Designing a Minibinder for a Bacterial Four Helix Bundle Protein

Target, a bacterial four helix bundle protein: MVGSYERLEVWERAHALALRIYAVTRNFPRAELYGLVSQLRRAAVGVPTNIAEGQSRASRKDYLRFCFIARGSLSELTYLLRLARDLGYVSVEDYTSAVEECDRVGRMLNGLMNYLGKSQVARV

Starting binder: DDDDDDDDDDEREARLDALMAKLYAKIDEHMQFLRRSEREHDRGGGASKEDVAAFLAENQRFNAEIDKDEAEIDAVLD

In silico complex, binder last:
């Protein structure tokens, strides 16, 4: 099942993904600073911060709640990256690399949520 | 026996469940918005500067509502 190593890995990858988004958006036009850039960065940071918040809670129910929030941020990030590529701000190579990592983090997050949900259901 | 502490804990948990359900509904609504935007984009729509600005404005409104709902939950969890 999901162990402490896998929980740490999803956080670490989410954190690295957030750093990548900051790097990718560094040279976006200044006109995008308070719209697309801020929303990209918020979505990217929302993934690891909500995973970490969930890990800090005592109950699996609360942990699952924060994982759900993190998954929402990840989905938002994935669409915003597509928009940034289509606007010409992100190369196809950088887009493809970032989305592959979004997909990997998403699969790991879904696995964690399934583990937490099965444990929650089993205890009812 | 059935003392007030048990009733207070049940009421607090029910309050948390209600707030979380509200947050889940908002996040689900946000996800549906993103999926609709993605389908429109797949059909070649939504690419004009006006369409992008409208998307970002609406997406920002979802983010603000989610932040508000999260703050309400945080206040109860403390």
């Amino acid at each position: 099942m999901v162990g402490s190593y896998e929980r740490l890995e999803v956080w670490e990858r989410a954190h690295a993904l957030a750093l990548r988004i900051y790097a990718v958006t560094r040279n976006f036009p200044r006109a995008e600073l308070y719209g697309l850039v801020s929303q990209l960065r918020r979505a990217a940071v929302g993934v690891p911060t909500n995973i970490a918040e969930g890990q800090s809670r005592a109950s699996r129910k609360d942990y699952l709640r924060f994982c759900f929030i993190a998954r929402g941020s990840l989905s938002e990030l994935t669409y915003l990256l597509r928009l940034a590529r289509d606007l010409g701000y992100v190369s196809v190579e950088d887009y493809t690399s970032a989305v592959e990592e979004c997909d990997r983090v998403g699969r790991m997050l879904n696995g964690l949520m399934n583990y937490l949900g099965k444990s929650q259901v089993a205890r009812v | 026996d059935d003392d007030d502490d048990d009733d207070d804990d049940d009421e607090r948990e029910a309050r948390l469940d209600a707030l979380m359900a509200k947050l889940y509904a908002k996040i689900d609504e946000h996800m549906q918005f993103l999926r609709r935007s993605e389908r429109e984009h797949d059909r070649g729509g939504g690419a004009s500067k006006e369409d992008v600005a409208a998307f970002l404005a609406e997406n920002q409104r979802f983010n603000a509502e989610i932040d508000k709902d999260e703050a309400e939950i945080d206040a109860v969890l403390d």

All structures and effects of edits described here come from computer prediction, and none has been measured.

1. Q: Imagine a variant that differs from the starting binder, our first parent sequence, only by L23F in the first helix. How does its affinity compare? A: It is predicted to be higher. The binder's Leu23 rests against target Ile69, while Phe23 reaches both Ile69 and Arg65. The broad ring plausibly covers more of this surface, though several other contacts shift too, including the loss of binder Asp17's salt bridge to Arg65. L23F is carried forward.

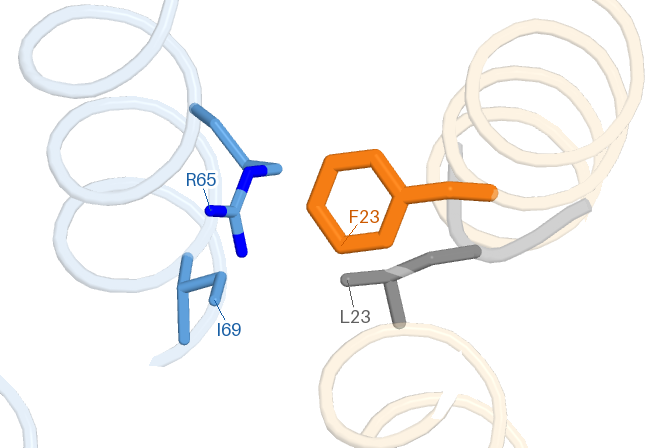
L23F beside target Arg65 and Ile69, with the old side chain gray, the new one orange and target residues blue. In every panel, a dashed line is a polar contact in that particular model; the text counts only contacts that most of the models share.

2. Q: Would you keep or drop the variant with H41Y, late in the first helix? A: Drop it; predicted binding suffers badly. The binder's His41 lies against target Tyr79 and hydrogen-bonds to Asp86. Tyr41 also bonds to Asp86 but trades Tyr79 for Leu83, and distant binder Asp74 loses its salt bridge to target Arg57. The larger ring may nudge the binder out of place.

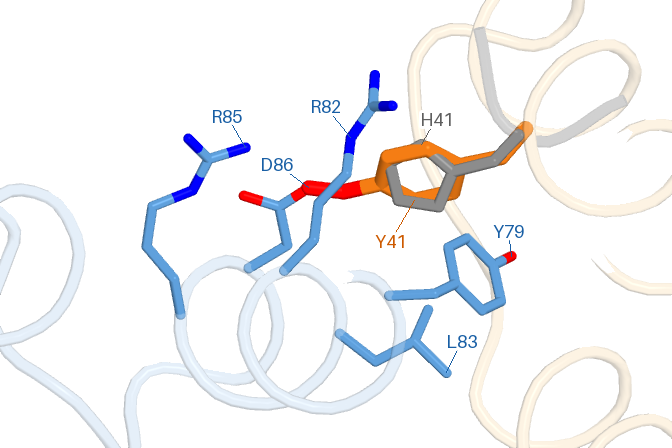
H41Y with target Tyr79, Arg82, Leu83, Arg85 and Asp86.

3. Q: True or false: with L56H in the second helix, the binder no longer binds as well as the parent sequence. A: True; it is predicted to bind far less well. The binder's Leu56 nestles against target Gly35, Leu36 and Gln39, with a backbone hydrogen bond to Gln39. The histidine variant cannot be placed reliably, which suggests that a polar ring is a poor substitute for leucine here. Leu56 stays.

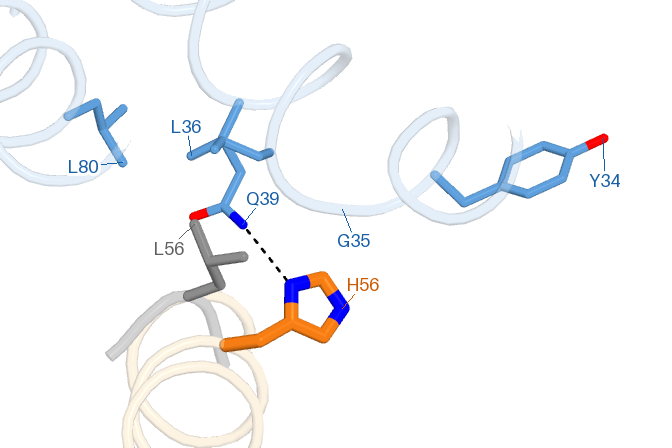
L56H with target Tyr34, Gly35, Leu36, Gln39 and Leu80.

4. Q: Does the V52L variant, edited in the second helix, represent an improvement? A: No; predicted binding is neither better nor worse. The binder's Val52 meets a hydrophobic patch formed by target Leu83 and Leu87. Leucine, although larger, only grazes that pair, so its extra carbon seems to buy nothing. Val52 stays.

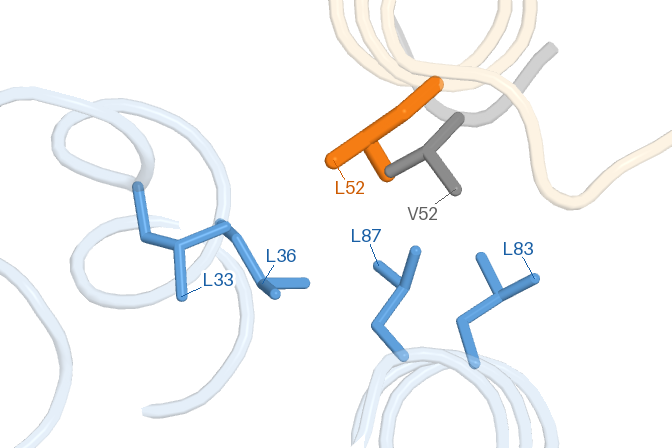
V52L with target Leu33, Leu36, Leu83 and Leu87.

5. Q: Suppose the only edit is H41Q, in the first helix. How does affinity compare with the parent sequence? A: Predicted affinity is roughly unchanged. Binder Gln41 keeps histidine's contact with target Tyr79 but lacks the hydrogen bond to Asp86. Since tyrosine keeps that bond and fares much worse, modest size and contact with Tyr79 seem to matter more. His41 stays.

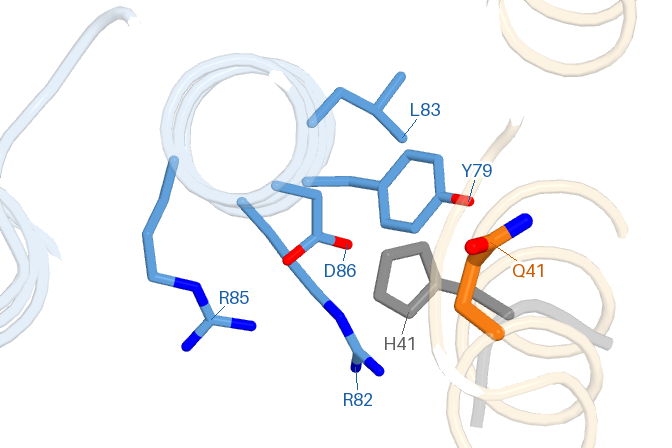
H41Q with target Tyr79, Arg82, Leu83, Arg85 and Asp86.

6. Q: Would you keep or drop the V52I variant, edited in the second helix? A: Drop it; predicted binding suffers. Binder Ile52 sits against target Leu83 and Leu87 just as valine does, so the contacts do not explain the decline. With leucine tolerated, shape is a likelier cause than size.

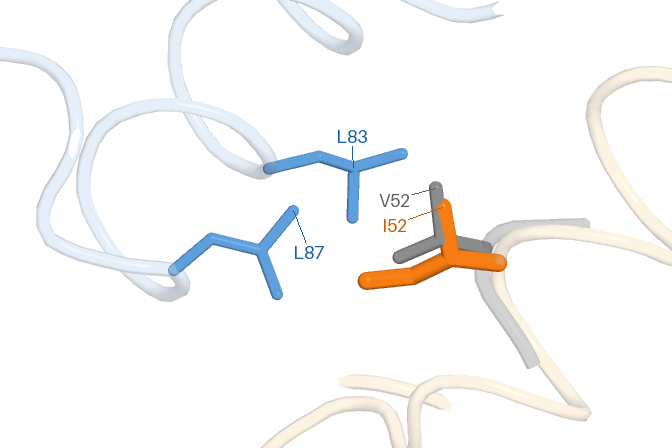
V52I with target Leu83 and Leu87.

7. Q: True or false: with D74L, near the end of the second helix, the binder falls short of the parent sequence. A: True; predicted binding is much weaker. The binder's Asp74 forms salt bridges with target Arg57, in a loop, and Arg65, in a helix. Uncharged leucine can form neither, and the variant has no dependable modelled position. This positive patch appears to need an acidic partner, and Asp74 stays.

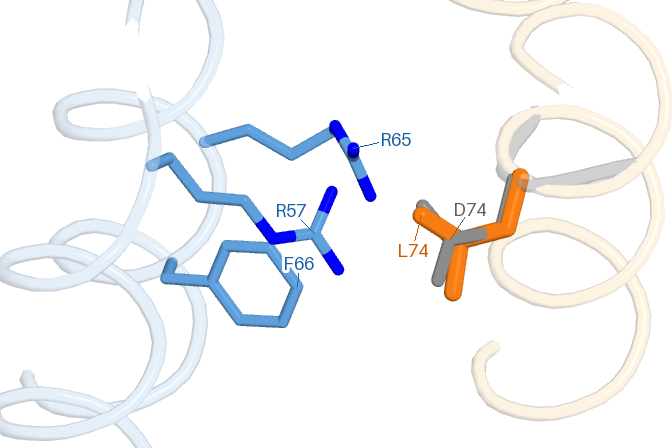
D74L, laid onto the parent's pose, with target Arg57, Arg65 and Phe66.

8. Q: Is the M20L variant, edited in the first helix, an improvement? A: No; computed binding is about the same. The binder's Met20 lies along target Lys61 and Arg65, whose long stems offer nonpolar surface. The shorter leucine just brushes Arg65, and binder Asp74 loses its bridge to Arg57, so neither change seems very costly here. Met20 stays.

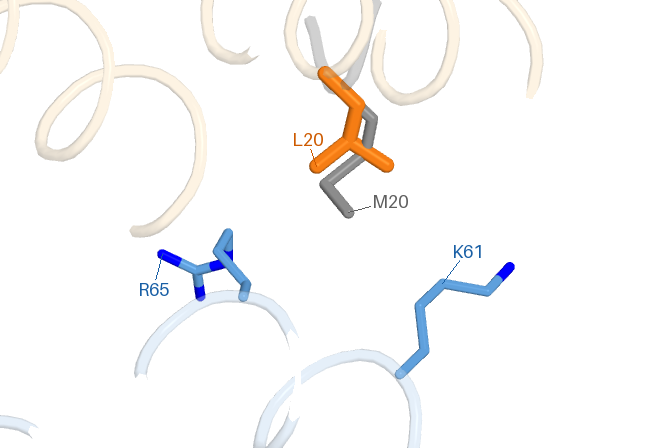
M20L with target Lys61 and Arg65.

9. Q: Picture the parent sequence with just H30F, in the first helix. How does its affinity compare? A: The prediction is higher affinity. The binder's His30 touches target Glu76, and Phe30 keeps that contact while adding Gly72. Glycine has no side chain and leaves an open spot on the target helix, which a flat, nonpolar ring probably covers well. H30F joins the parent sequence.

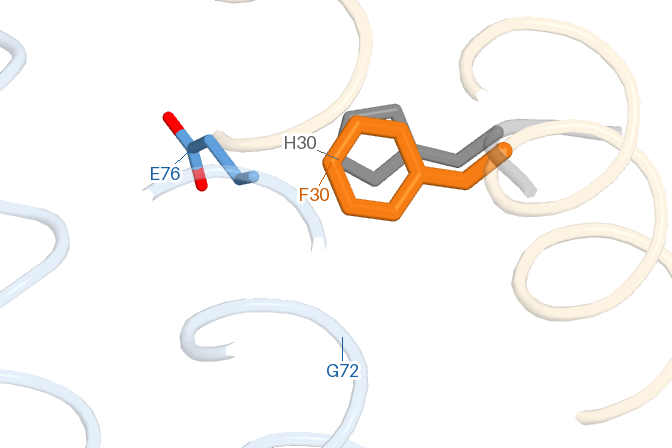
H30F with target Gly72 and Glu76.

10. Q: Keep or drop the variant with D74Q in the second helix? A: Drop it; predicted binding falls sharply. Binder Gln74 only skims target Arg57 and Arg65, where aspartate makes salt bridges. Elsewhere, binder Asp17 gains a bridge to target Lys61, while Phe30 and Glu70 lose touch with target Gly72 and Ile69, respectively. Polarity without charge appears insufficient at position 74.

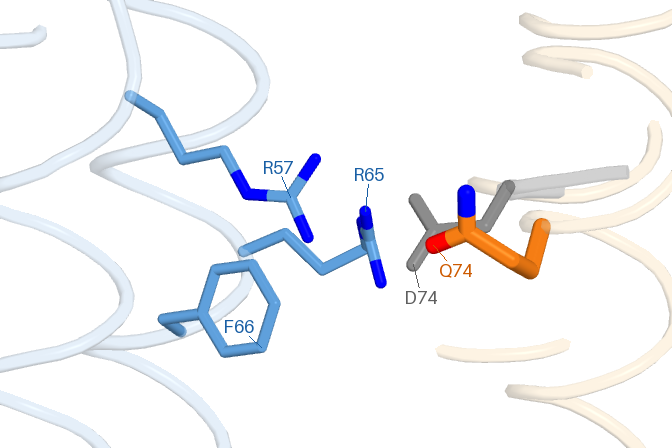
D74Q with target Arg57, Arg65 and Phe66.

11. Q: True or false: with E70S in the second helix, the binder no longer matches the parent sequence in binding strength. A: False; it is predicted to bind better. The binder's Glu70 forms a salt bridge with target Arg65 and leans on Phe66 and Ile69. Ser70 gives these up for hydrogen bonding to Arg65, including through the backbone. A small polar side chain may fit more comfortably here, while nearby binder Asp74 still supplies negative charge. E70S is carried forward.

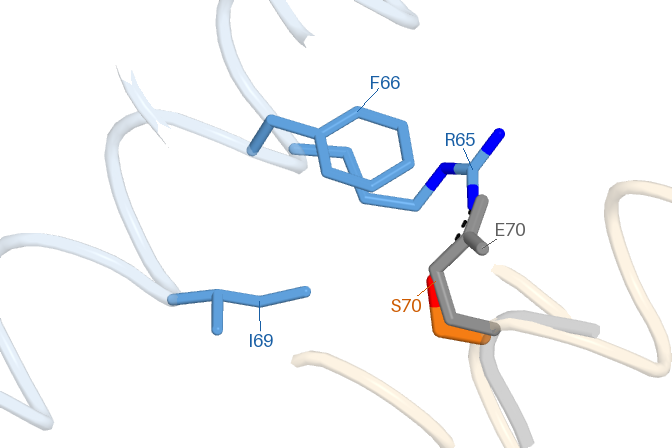
E70S with target Arg65, Phe66 and Ile69.

12. Q: Does the M20Y variant, edited in the first helix, improve binding? A: No; the prediction is essentially level. Like methionine, binder Tyr20 rests on target Lys61 and Arg65, and it adds a hydrogen bond to Asp62. Farther away, binder His41 gains contacts while binder Glu38 loses its salt bridge to target Arg82, so gains and losses may cancel. Position 20 looks permissive, and Met20 stays.

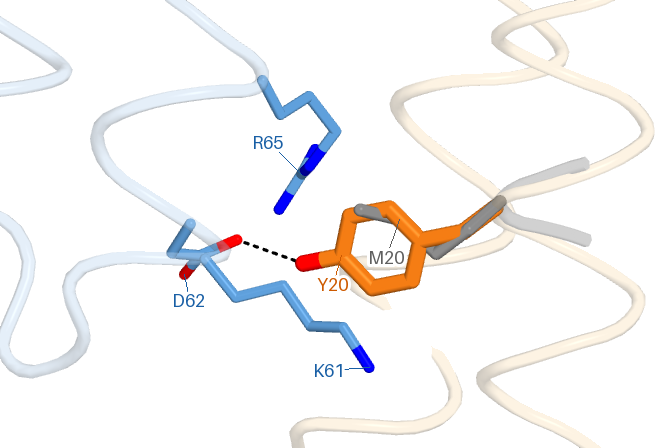
M20Y with target Lys61, Asp62 and Arg65.

13. Q: Imagine a variant differing only by L34I, in the first helix. How does its affinity compare? A: It is expected to be comparable. The binder's Leu34 contacts target Ser75 and Glu76, and Ile34 keeps both and also reaches Tyr79. Either hydrophobic shape seems to cover this stretch of helix adequately, so Leu34 stays.

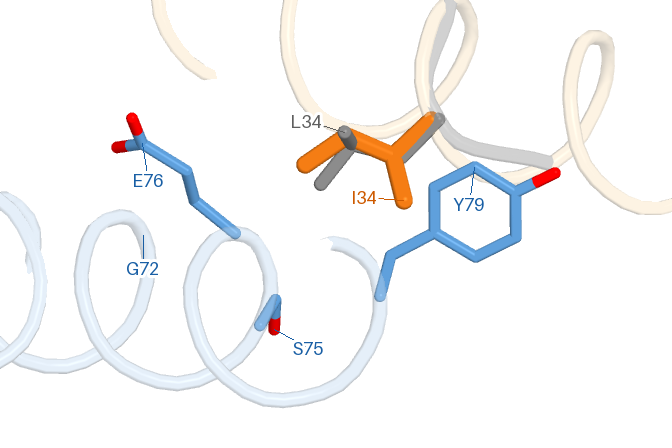
L34I with target Gly72, Ser75, Glu76 and Tyr79.

14. Q: Would you keep or drop the variant with K49R, early in the second helix? A: Either way; predicted binding doesn't shift. The binder's Lys49 hardly reaches target Leu87 and Tyr89, whereas Arg49 makes a salt bridge with Glu32 and a hydrogen bond to Tyr89. Such bonds at the rim probably compete with water and add little. The parent sequence retains Lys49.

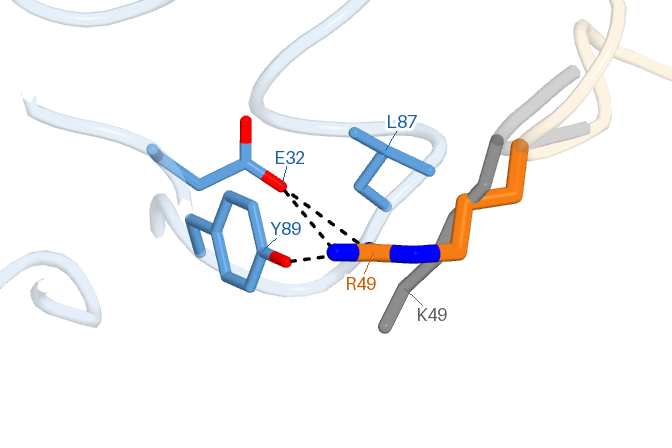
K49R with target Glu32, Leu87 and Tyr89.

15. Q: True or false: with D74E in the second helix, the binder holds the target less well than the parent sequence does. A: True; predicted binding is weaker. Like aspartate, binder Glu74 bridges to target Arg57 and Arg65 and sits near the like-charged Asp62, but binder Ser70 loses its backbone hydrogen bond to Arg65. Keeping the charge seems to limit the damage, while the extra length may disturb the fit. Asp74 stays.

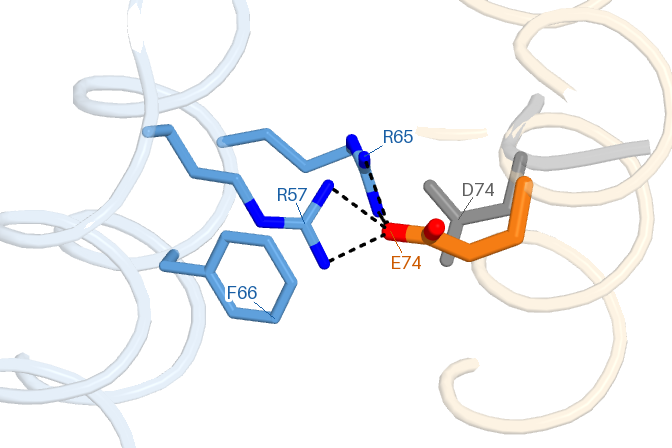
D74E with target Arg57, Arg65 and Phe66.

16. Q: Does the L56N variant, edited in the second helix, represent an improvement? A: No; it is a large predicted regression. With asparagine replacing the binder leucine that sits against target Gly35, Leu36 and Gln39, no trustworthy binding arrangement emerges. Asparagine is close to leucine in size but polar, so this result and histidine's both suggest a need for hydrophobic contact. Leu56 stays.

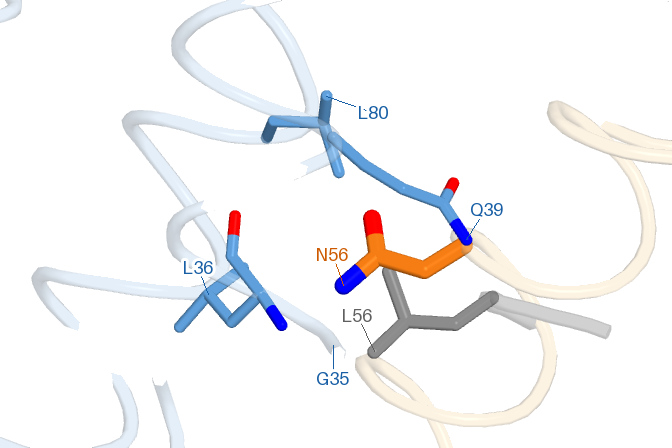
L56N, laid onto the parent's pose, with target Gly35, Leu36, Gln39 and Leu80.

The best design carries L23F, H30F and E70S. It is predicted to bind far better than the starting binder, with a confidently modelled interface.

Final binder: DDDDDDDDDDEREARLDALMAKFYAKIDEFMQFLRRSEREHDRGGGASKEDVAAFLAENQRFNAEIDKDSAEIDAVLD

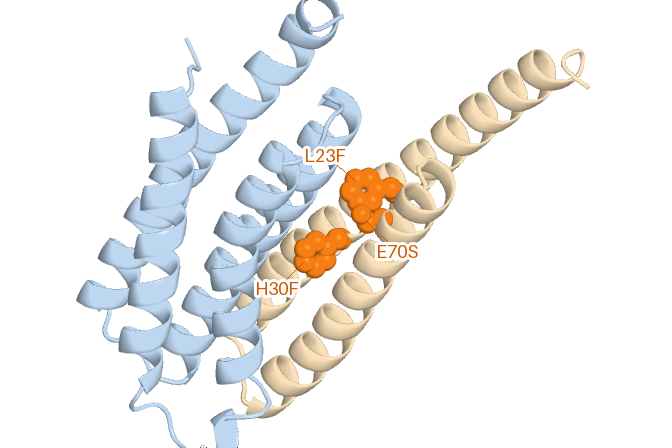
The final complex, with the target pale blue, the binder pale orange and side chains that differ from the start as orange spheres.

For this target, the predictions favor phenylalanine at binder position 23, over target Arg65 and Ile69, and at position 30, over Gly72 and Glu76. On the binder's second helix they favor Leu56 against target Gly35, Leu36 and Gln39, Val52 against Leu83 and Leu87, and a small, hydrogen-bonding Ser70 beside Arg65. Position 74 does best with a short acid, aspartate, facing target Arg57 and Arg65.

Binder Phe55 also contacts target Tyr79, Leu80 and Leu83, Asn59 and Asn63 hydrogen-bond to Glu76, and Glu38 and Asp42 pair with Arg82, though no variant tests these positions. Binder positions 20, 34 and 49 tolerate the edits tried, with no predicted reward for extra contacts, and position 41 accepts histidine or glutamine.

The predictions argue most strongly against polar side chains at binder position 56, uncharged ones at 74 and tyrosine at 41, and less strongly against glutamate at 74 and isoleucine at 52.